Designing a minibinder against kinase-associated protein B

The target is kinase-associated protein B from Cohnella, possibly just one domain of it.

Target sequence: MLDVGQIVKAEHKTGQYIGKVASADERRVLVEIMAVLRHPQQGDLHSAYDPDAALFHERRASAEREKVWVMLRDAVPYAGEVPAYRESLAAAWEAEIRRIDRMRRWSEQCLQCLDTLGKDYGLHSES

Starting binder, 65 residues: SIEEIIKAMSIKELEILIEITKKMLKILQKEAEKEPSEEIFRMIEELEDLLEIAESVLRQKKRAQ

Predicted complex (target, then binder):
């Protein structure tokens, strides 16, 4: 399916990367990281979108040349340009900030709507 | 919980934990290349999660100094 030396786009622990296949098994592939396409989400990997997670921690992008095992289904052939690692990391970091800022603004609008709806229902919000 | 234990560790203890975890990961990753198994992949995932948490807590403690 995937061959050693093949360039792939891979999903790993909420991040997305371009990498080279270093080893393959029937179900898993070892990917050597070349570039970051999407920065990992922050917080607790196993408690998505929980601001109250017991340990809300920093999650770094995988480093250049770091080798990670991913599921075979999470790696697909990649034929595009491979950017320099440092440039890709900077772009992915900026994109993740913009994504989270949009979610923050969306959440604020949702709360405003629910406050108004609470009045329509005859309820009081505790905000 | 493992998070509470790591939060309570000193900077020196965290540095030792991180060093040991990285060494264990290196061994397990070589073993996985040689003889892959779901057990080895699970162990790798657990140690990667531990390493990420420990490194994050270490950085936080160093900033607080």

The target site combines strand residues, including Ser23, Arg28, Leu30 and Trp69, with loop residues Lys13, Asp25, Arg27 and the stretch from Ala54 to Arg60. The binder has three helices and meets it mainly with the third.

Every structure, and every gain, loss or tie, is a computed estimate rather than a measurement. All mutations are in the binder, and each design is made from and compared with the reference, the best design so far.

Problem: Binder Glu45 and Arg63, in helix 3, form salt bridges with target Arg28 and Glu58, respectively. What does E45K/R63K do?

Solution: It underperforms in silico and is dropped. Lys45 only grazes target Lys13, and Lys63 has no steady partner. Both bridges are gone, and placing a positive charge near the basic target residues may add to the cost.

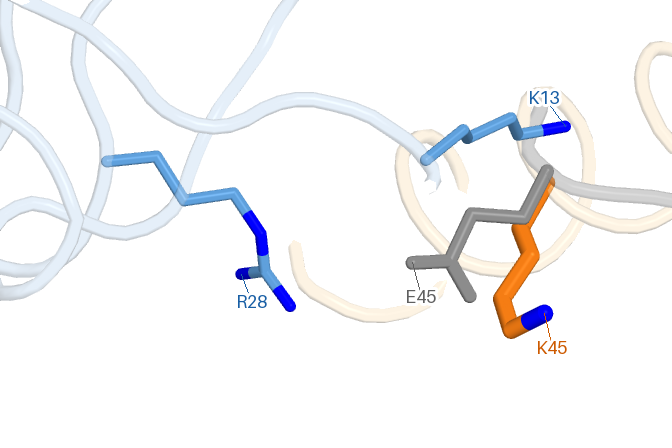
E45K with target Lys13 and Arg28; close-ups show the old side chain in gray, the new in orange and target residues in blue. Throughout, dashed lines are the polar contacts of just the one model drawn; the description keeps to bonds found in a majority of the models.

Problem: Ile53, in helix 3, packs against target Leu55 and His57. How does I53G fare?

Solution: The mutation is predicted to be neutral, so the reference stands. Glycine hardly reaches either residue, which suggests that this packing contributes little.

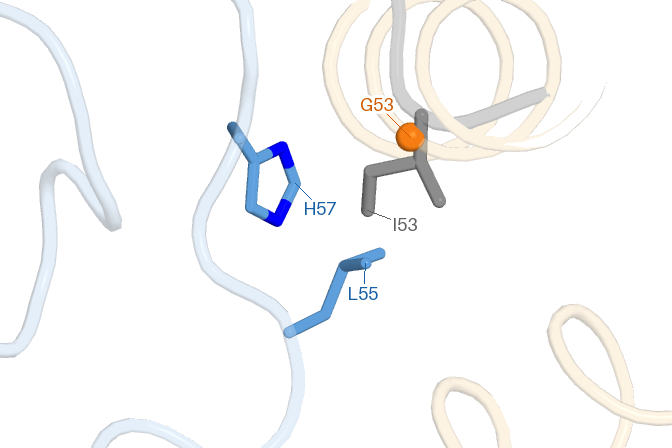
I53G with target Leu55 and His57.

Problem: Gln29, in helix 2, only brushes target Lys67 and Trp69. What follows from Q29S?

Solution: This design outperforms the reference in silico and replaces it. Ser29 hydrogen-bonds to target Trp69, and binder Glu33 gains packing against target Ser23. The short side chain probably places its hydroxyl where the longer glutamine could not make a bond.

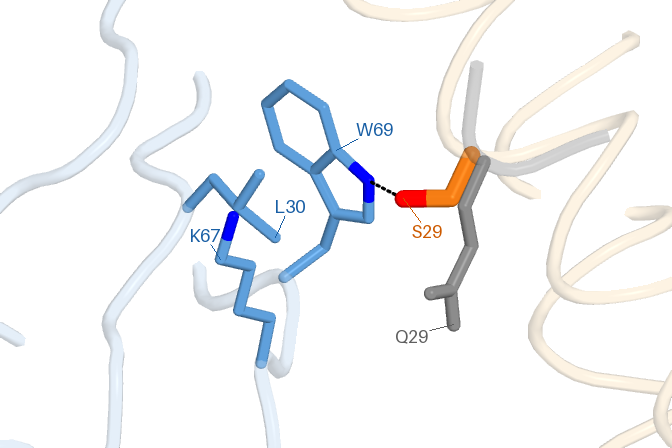
Q29S with target Leu30, Lys67 and Trp69.

Problem: In helix 3, Ser56 packs against target His57 and Glu58 and bonds to the latter's backbone, while Gln60 grazes target Phe56. What is the effect of S56T/Q60K?

Solution: The pair is predicted to improve binding and joins Q29S in the reference. Thr56 keeps serine's contacts, and both new residues reach target Leu55. Threonine's methyl and lysine's carbon chain plausibly cover that leucine, though their contributions cannot be separated.

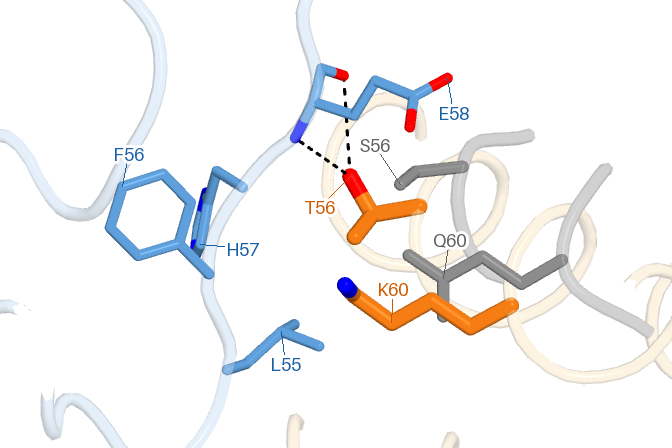
S56T/Q60K with target Leu55, Phe56, His57 and Glu58.

Problem: Phe41, in helix 3, lies against target Arg28 and Trp69, and Thr56 holds the target loop from Leu55 to Glu58. How does F41D/T56S compare?

Solution: It is far inferior by the score and is discarded. Asp41 forms salt bridges with target Arg27 and Arg28 but leaves Trp69, while binder Glu38 loses its bridges to those arginines. Ser56 keeps only Glu58. The new charge pairs seem merely to replace existing ones, while packing is lost at both positions.

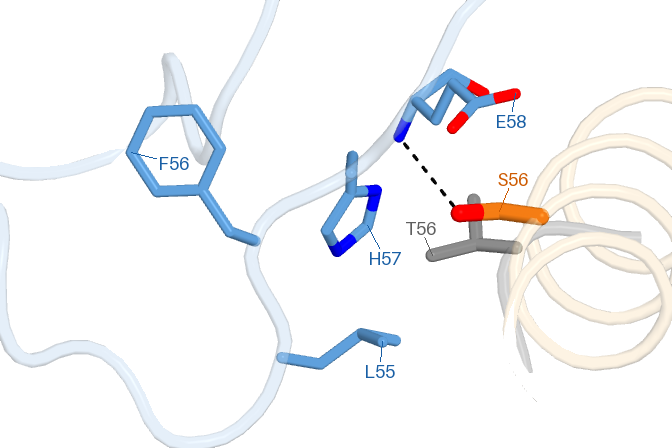
T56S with target Leu55, Phe56, His57 and Glu58.

Problem: Lys7, in helix 1, bonds to the backbone of target Ala54 and packs against Leu55. Binder Arg59, in helix 3, makes a salt bridge and a backbone hydrogen bond with target Glu58, beside the like-charged target Arg60. What about K7W/R59F?

Solution: These mutations are expected to reduce affinity and are not kept. Trp7 still touches target Leu55, and Phe59 touches target Glu58 and Arg60, but the polar bonds disappear. Their loss may outweigh any relief from charge repulsion.

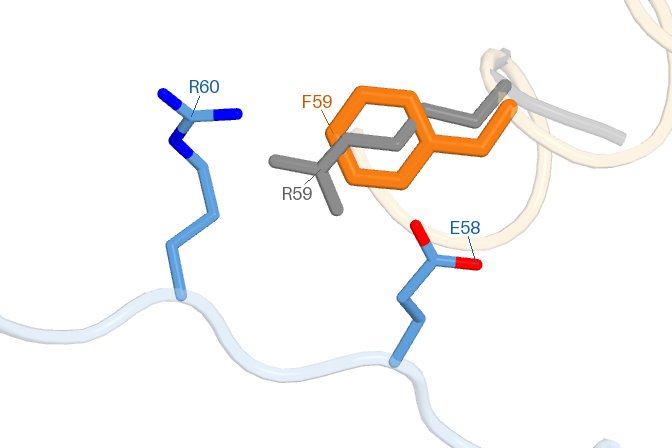
R59F with target Glu58 and Arg60.

Problem: Pro36, in a binder loop, rests on target Asp25, and Thr56 bonds to the backbone of target Glu58. What does P36K/T56Y do?

Solution: The reference remains superior by the score. Lys36 touches Asp25 without forming a salt bridge. Tyr56 retains its packing but loses the backbone bond, and binder Val57 and Lys60 leave target Leu55. The large ring may crowd this loop, and losing proline may loosen the binder's turn.

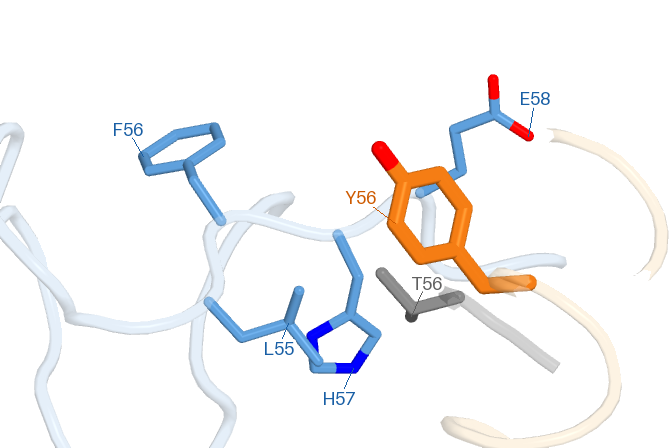
T56Y with target Leu55, Phe56, His57 and Glu58.

Problem: Lys7 contacts target Ala54 and Leu55, while Glu33, in helix 2, packs against target Ser23, Leu30 and Trp69. How does K7Y/E33S turn out?

Solution: The combination is predicted to impair binding and is set aside. Tyr7 preserves both of lysine's contacts, whereas Ser33 scarcely reaches its three neighbors. Lost packing at 33 is the visible explanation, although a cost from tyrosine cannot be excluded.

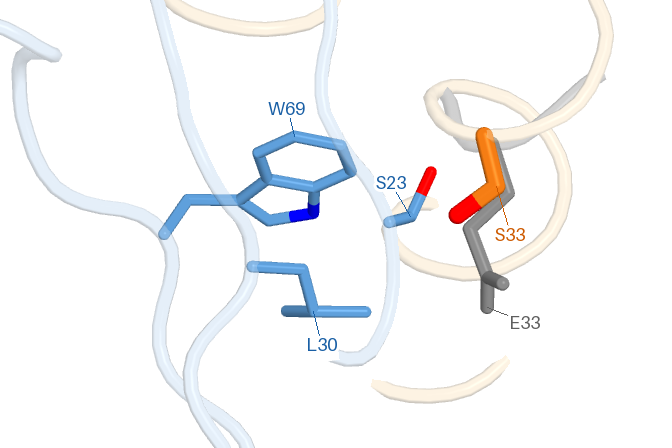
E33S with target Ser23, Leu30 and Trp69.

Problem: Glu38, in helix 3, forms salt bridges with target Arg27 and Arg28, and Arg63 forms one with target Glu58. What is predicted for E38Q/R63F?

Solution: It underperforms in silico, leaving the reference unchanged. Gln38 packs against Arg27 and hydrogen-bonds to Arg28, while Phe63 finds no lasting contact. Neutral side chains apparently cannot make up for the lost charge pairs.

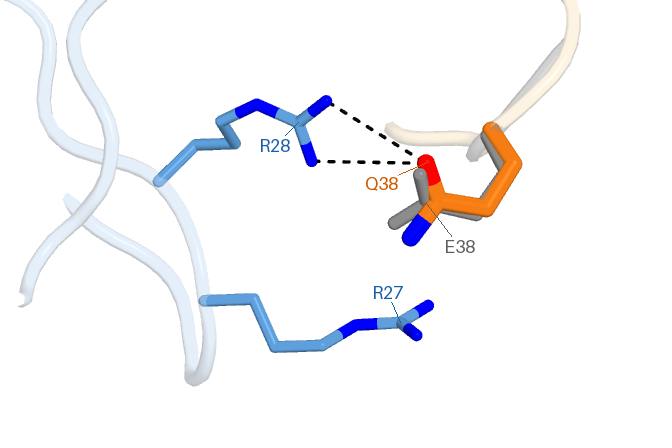
E38Q with target Arg27 and Arg28.

Problem: Glu33 touches target Ser23, Leu30 and Trp69, and Glu48, in helix 3, forms a salt bridge with target Lys13. What happens with E33L/E48Q?

Solution: The pair is predicted to be deleterious and is dropped. Leu33 keeps the two hydrophobic partners but loses Ser23, and Gln48 touches Lys13 without the bridge. Binder Pro36 also leaves target Asp25. Glutamate's reach at 33, its charge at 48, or both may matter.

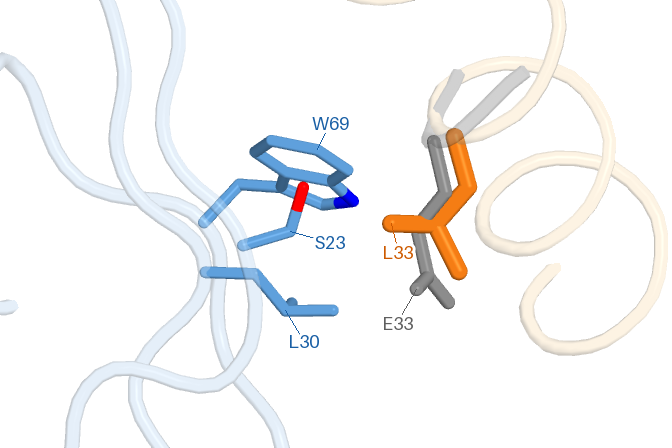
E33L with target Ser23, Leu30 and Trp69.

Problem: Ser29 hydrogen-bonds to target Trp69, and Asp49, in helix 3, pairs with target Lys13. How does S29Y/D49L perform?

Solution: It is inferior by the score and is not retained. Tyr29 packs against target Leu30, Val68 and Trp69 but loses the hydrogen bond, and Leu49 gives up the salt bridge to graze target His57. The added nonpolar contact seems insufficient to replace two polar interactions.

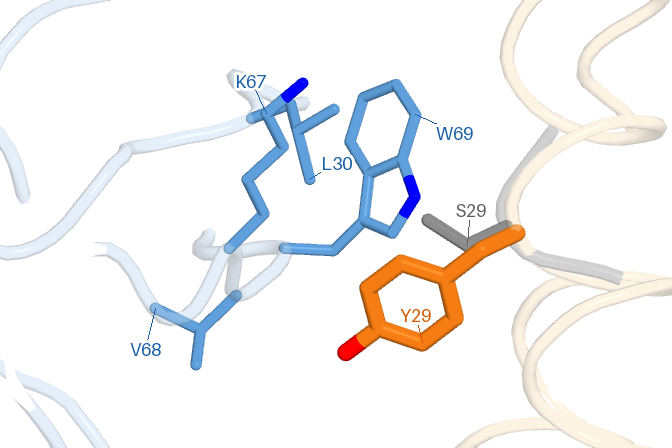
S29Y with target Leu30, Lys67, Val68 and Trp69.

Problem: Phe41 packs against target Arg28 and Trp69, and Thr56 grips target Leu55, His57 and Glu58. What comes of F41M/T56I?

Solution: The design underperforms by a wide margin in silico and is discarded. The complex cannot be modelled with confidence, so no new contacts can be described. Removing an aromatic ring and a hydroxyl may weaken two separate anchors at once.

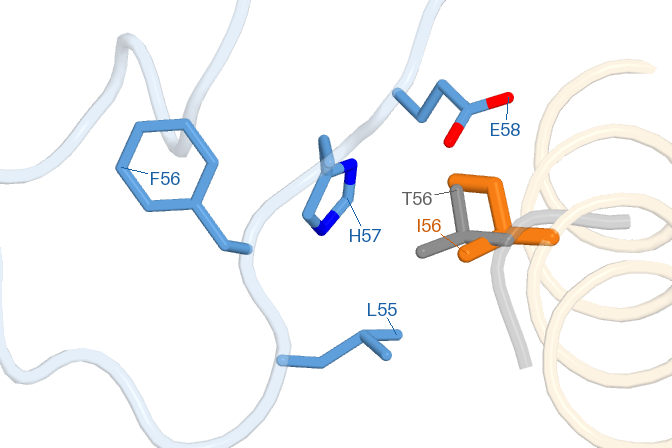
T56I with target Leu55, Phe56, His57 and Glu58.

Problem: Glu52, in helix 3, hydrogen-bonds to target His57 and forms a salt bridge with target Arg59. What does E52N do?

Solution: Predicted binding is about the same, and the reference keeps Glu52. Asn52 retains the His57 bond and trades the bridge for a hydrogen bond to the backbone of target Glu58. One polar interaction probably offsets the other.

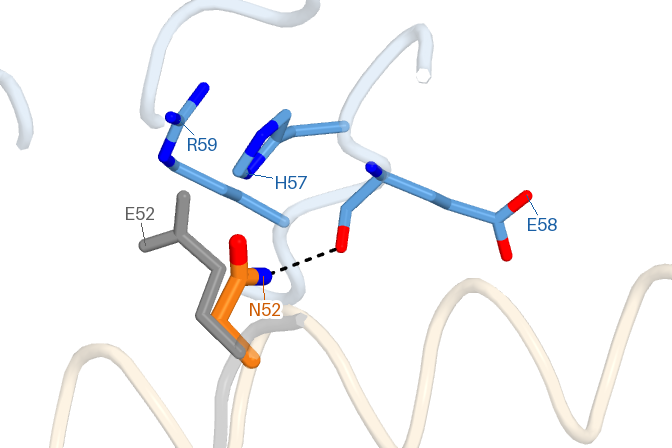
E52N with target His57, Glu58 and Arg59.

Problem: Phe41 sits against target Arg28 and Trp69, and Ile53 against target Leu55 and His57. How does F41I/I53S fare?

Solution: It is expected to reduce affinity greatly and is not kept. Ile41 touches the same partners, Ser53 barely reaches its own, and binder Ser29 loses its bond to target Trp69 as nearby contacts rearrange. Since glycine at 53 is tolerated in an earlier background, suspicion falls on losing the flat ring at 41, though this design does not isolate it.

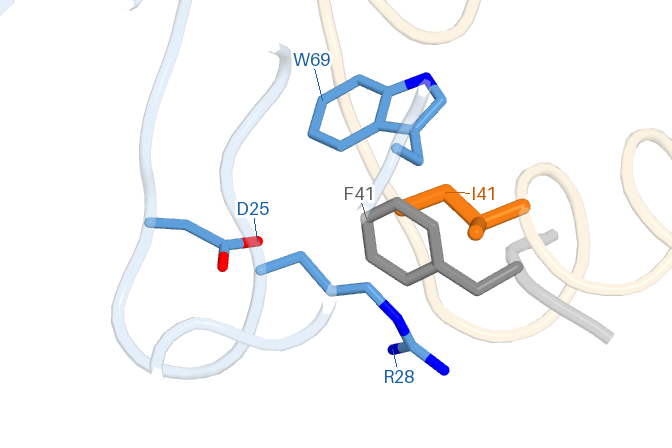
F41I with target Asp25, Arg28 and Trp69.

Problem: Lys62, near the end of helix 3, has no stable contact with the target. What is the effect of K62R?

Solution: It is predicted to be neutral and is not carried forward. Arg62 also stays clear of the target, so exchanging one positive side chain for another presumably changes little.

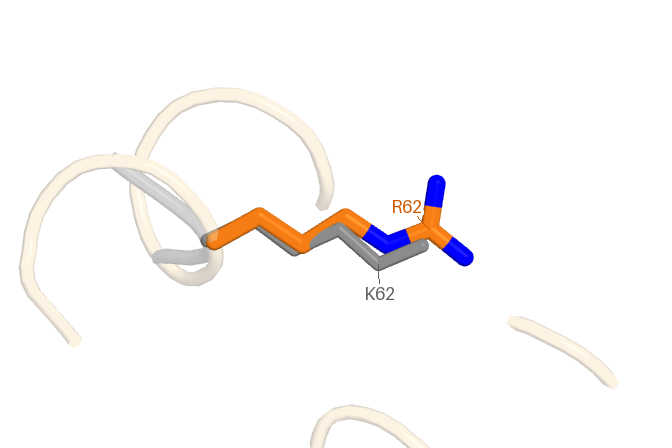
K62R, with no target residue near enough to draw.

Problem: Glu38 pairs with target Arg27 and Arg28, and Arg63 with target Glu58. How does E38Y/R63Y compare?

Solution: A large impairment of binding is predicted, so the reference stands. Neither tyrosine holds a target contact. The drop exceeds that of E38Q/R63F, perhaps because glutamine at least keeps a hydrogen bond to Arg28.

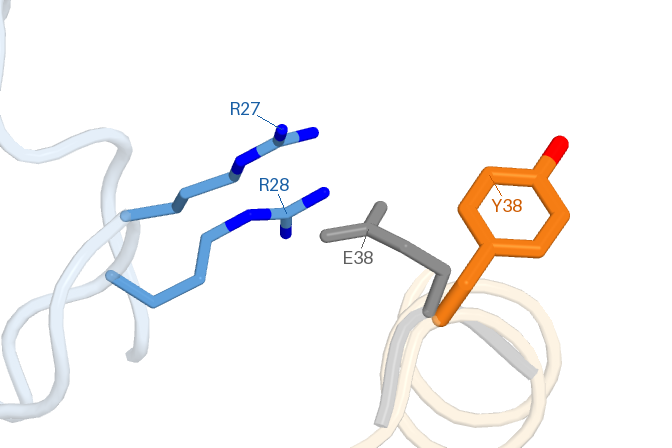
E38Y with target Arg27 and Arg28.

Problem: Ala32, in helix 2, packs against target Trp69, and Asp49 forms a salt bridge with target Lys13. What follows from A32I/D49Y?

Solution: This design is far inferior by the score and is dropped. Ile32 still touches Trp69, Tyr49 leaves Lys13 for target His57, and binder Glu33 loses target Ser23. The missing bridge and crowding beside the tryptophan are both plausible causes.

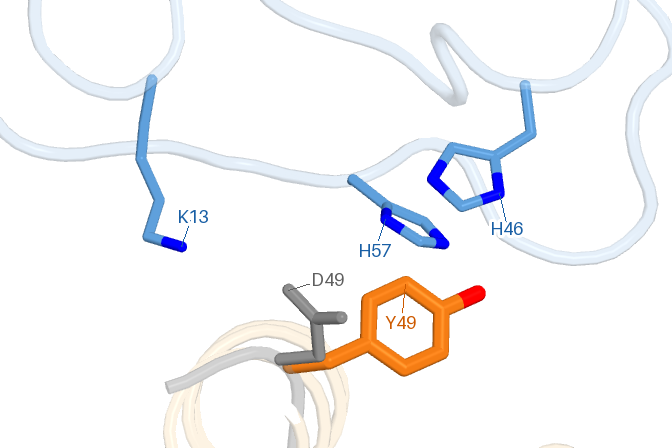
D49Y with target Lys13, His46 and His57.

Problem: Lys7 bonds to the backbone of target Ala54 and packs against Leu55, while binder Lys23, in helix 2, has no steady target contact. What does K7M/K23E do?

Solution: The pair is expected to enhance affinity and becomes the reference. Met7 only brushes Ala54 and Leu55, and Glu23 makes no lasting contact, so the contacts do not explain the gain. A more negative binder might suit this rather basic site, but that is conjecture.

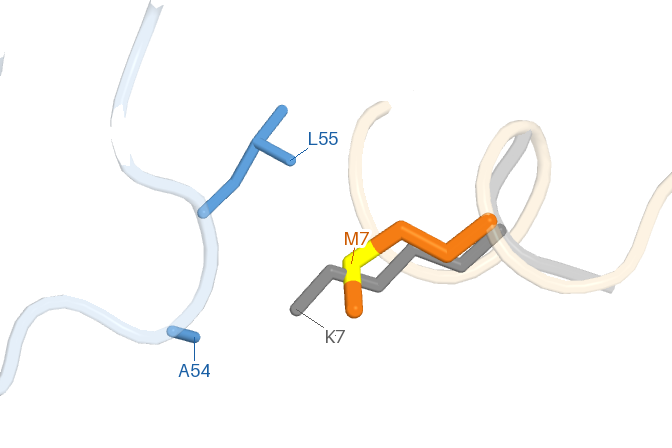
K7M with target Ala54 and Leu55.

The best design carries K7M/K23E/Q29S/S56T/Q60K. It far outperforms the start in silico, and its interface is modelled with confidence.

Final binder: SIEEIIMAMSIKELEILIEITKEMLKILSKEAEKEPSEEIFRMIEELEDLLEIAETVLRKKKRAQ

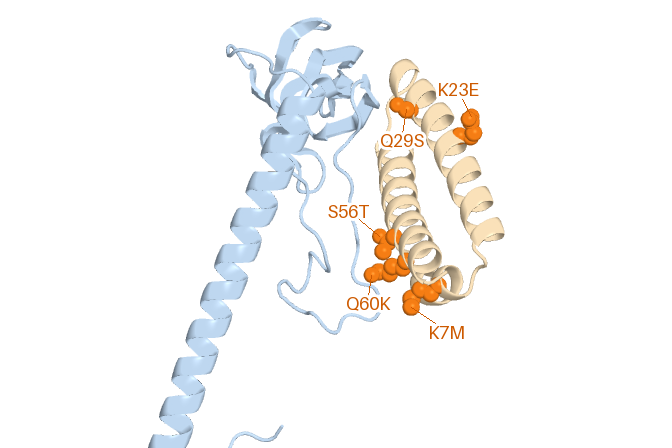
The final complex, with the target in pale blue, the binder in pale orange and side chains that differ from the start as orange spheres.

Around target Trp69, the predictions favor a small hydrogen-bonding serine at binder position 29, alanine at 32, glutamate at 33 and phenylalanine at 41. Every design replacing Phe41 falls far behind, although each also carries a second mutation. Along the target loop from Leu55 to Glu58, they favor threonine at binder position 56, offering both packing and a backbone bond, together with lysine at 60.

They also favor complementary charges: binder Glu38 for target Arg27 and Arg28, binder Glu48 and Asp49 for target Lys13, and binder Arg59 and Arg63 for target Glu58. Binder positions 52, 53 and 62 tolerate the single changes tried, and Met7 with Glu23 is favored for unclear reasons. The predictions discourage trading salt bridges for bulky uncharged groups, removing the ring at 41, or enlarging the side chains at 29, 32 and 56, with the caution that these warnings rest mostly on paired mutations.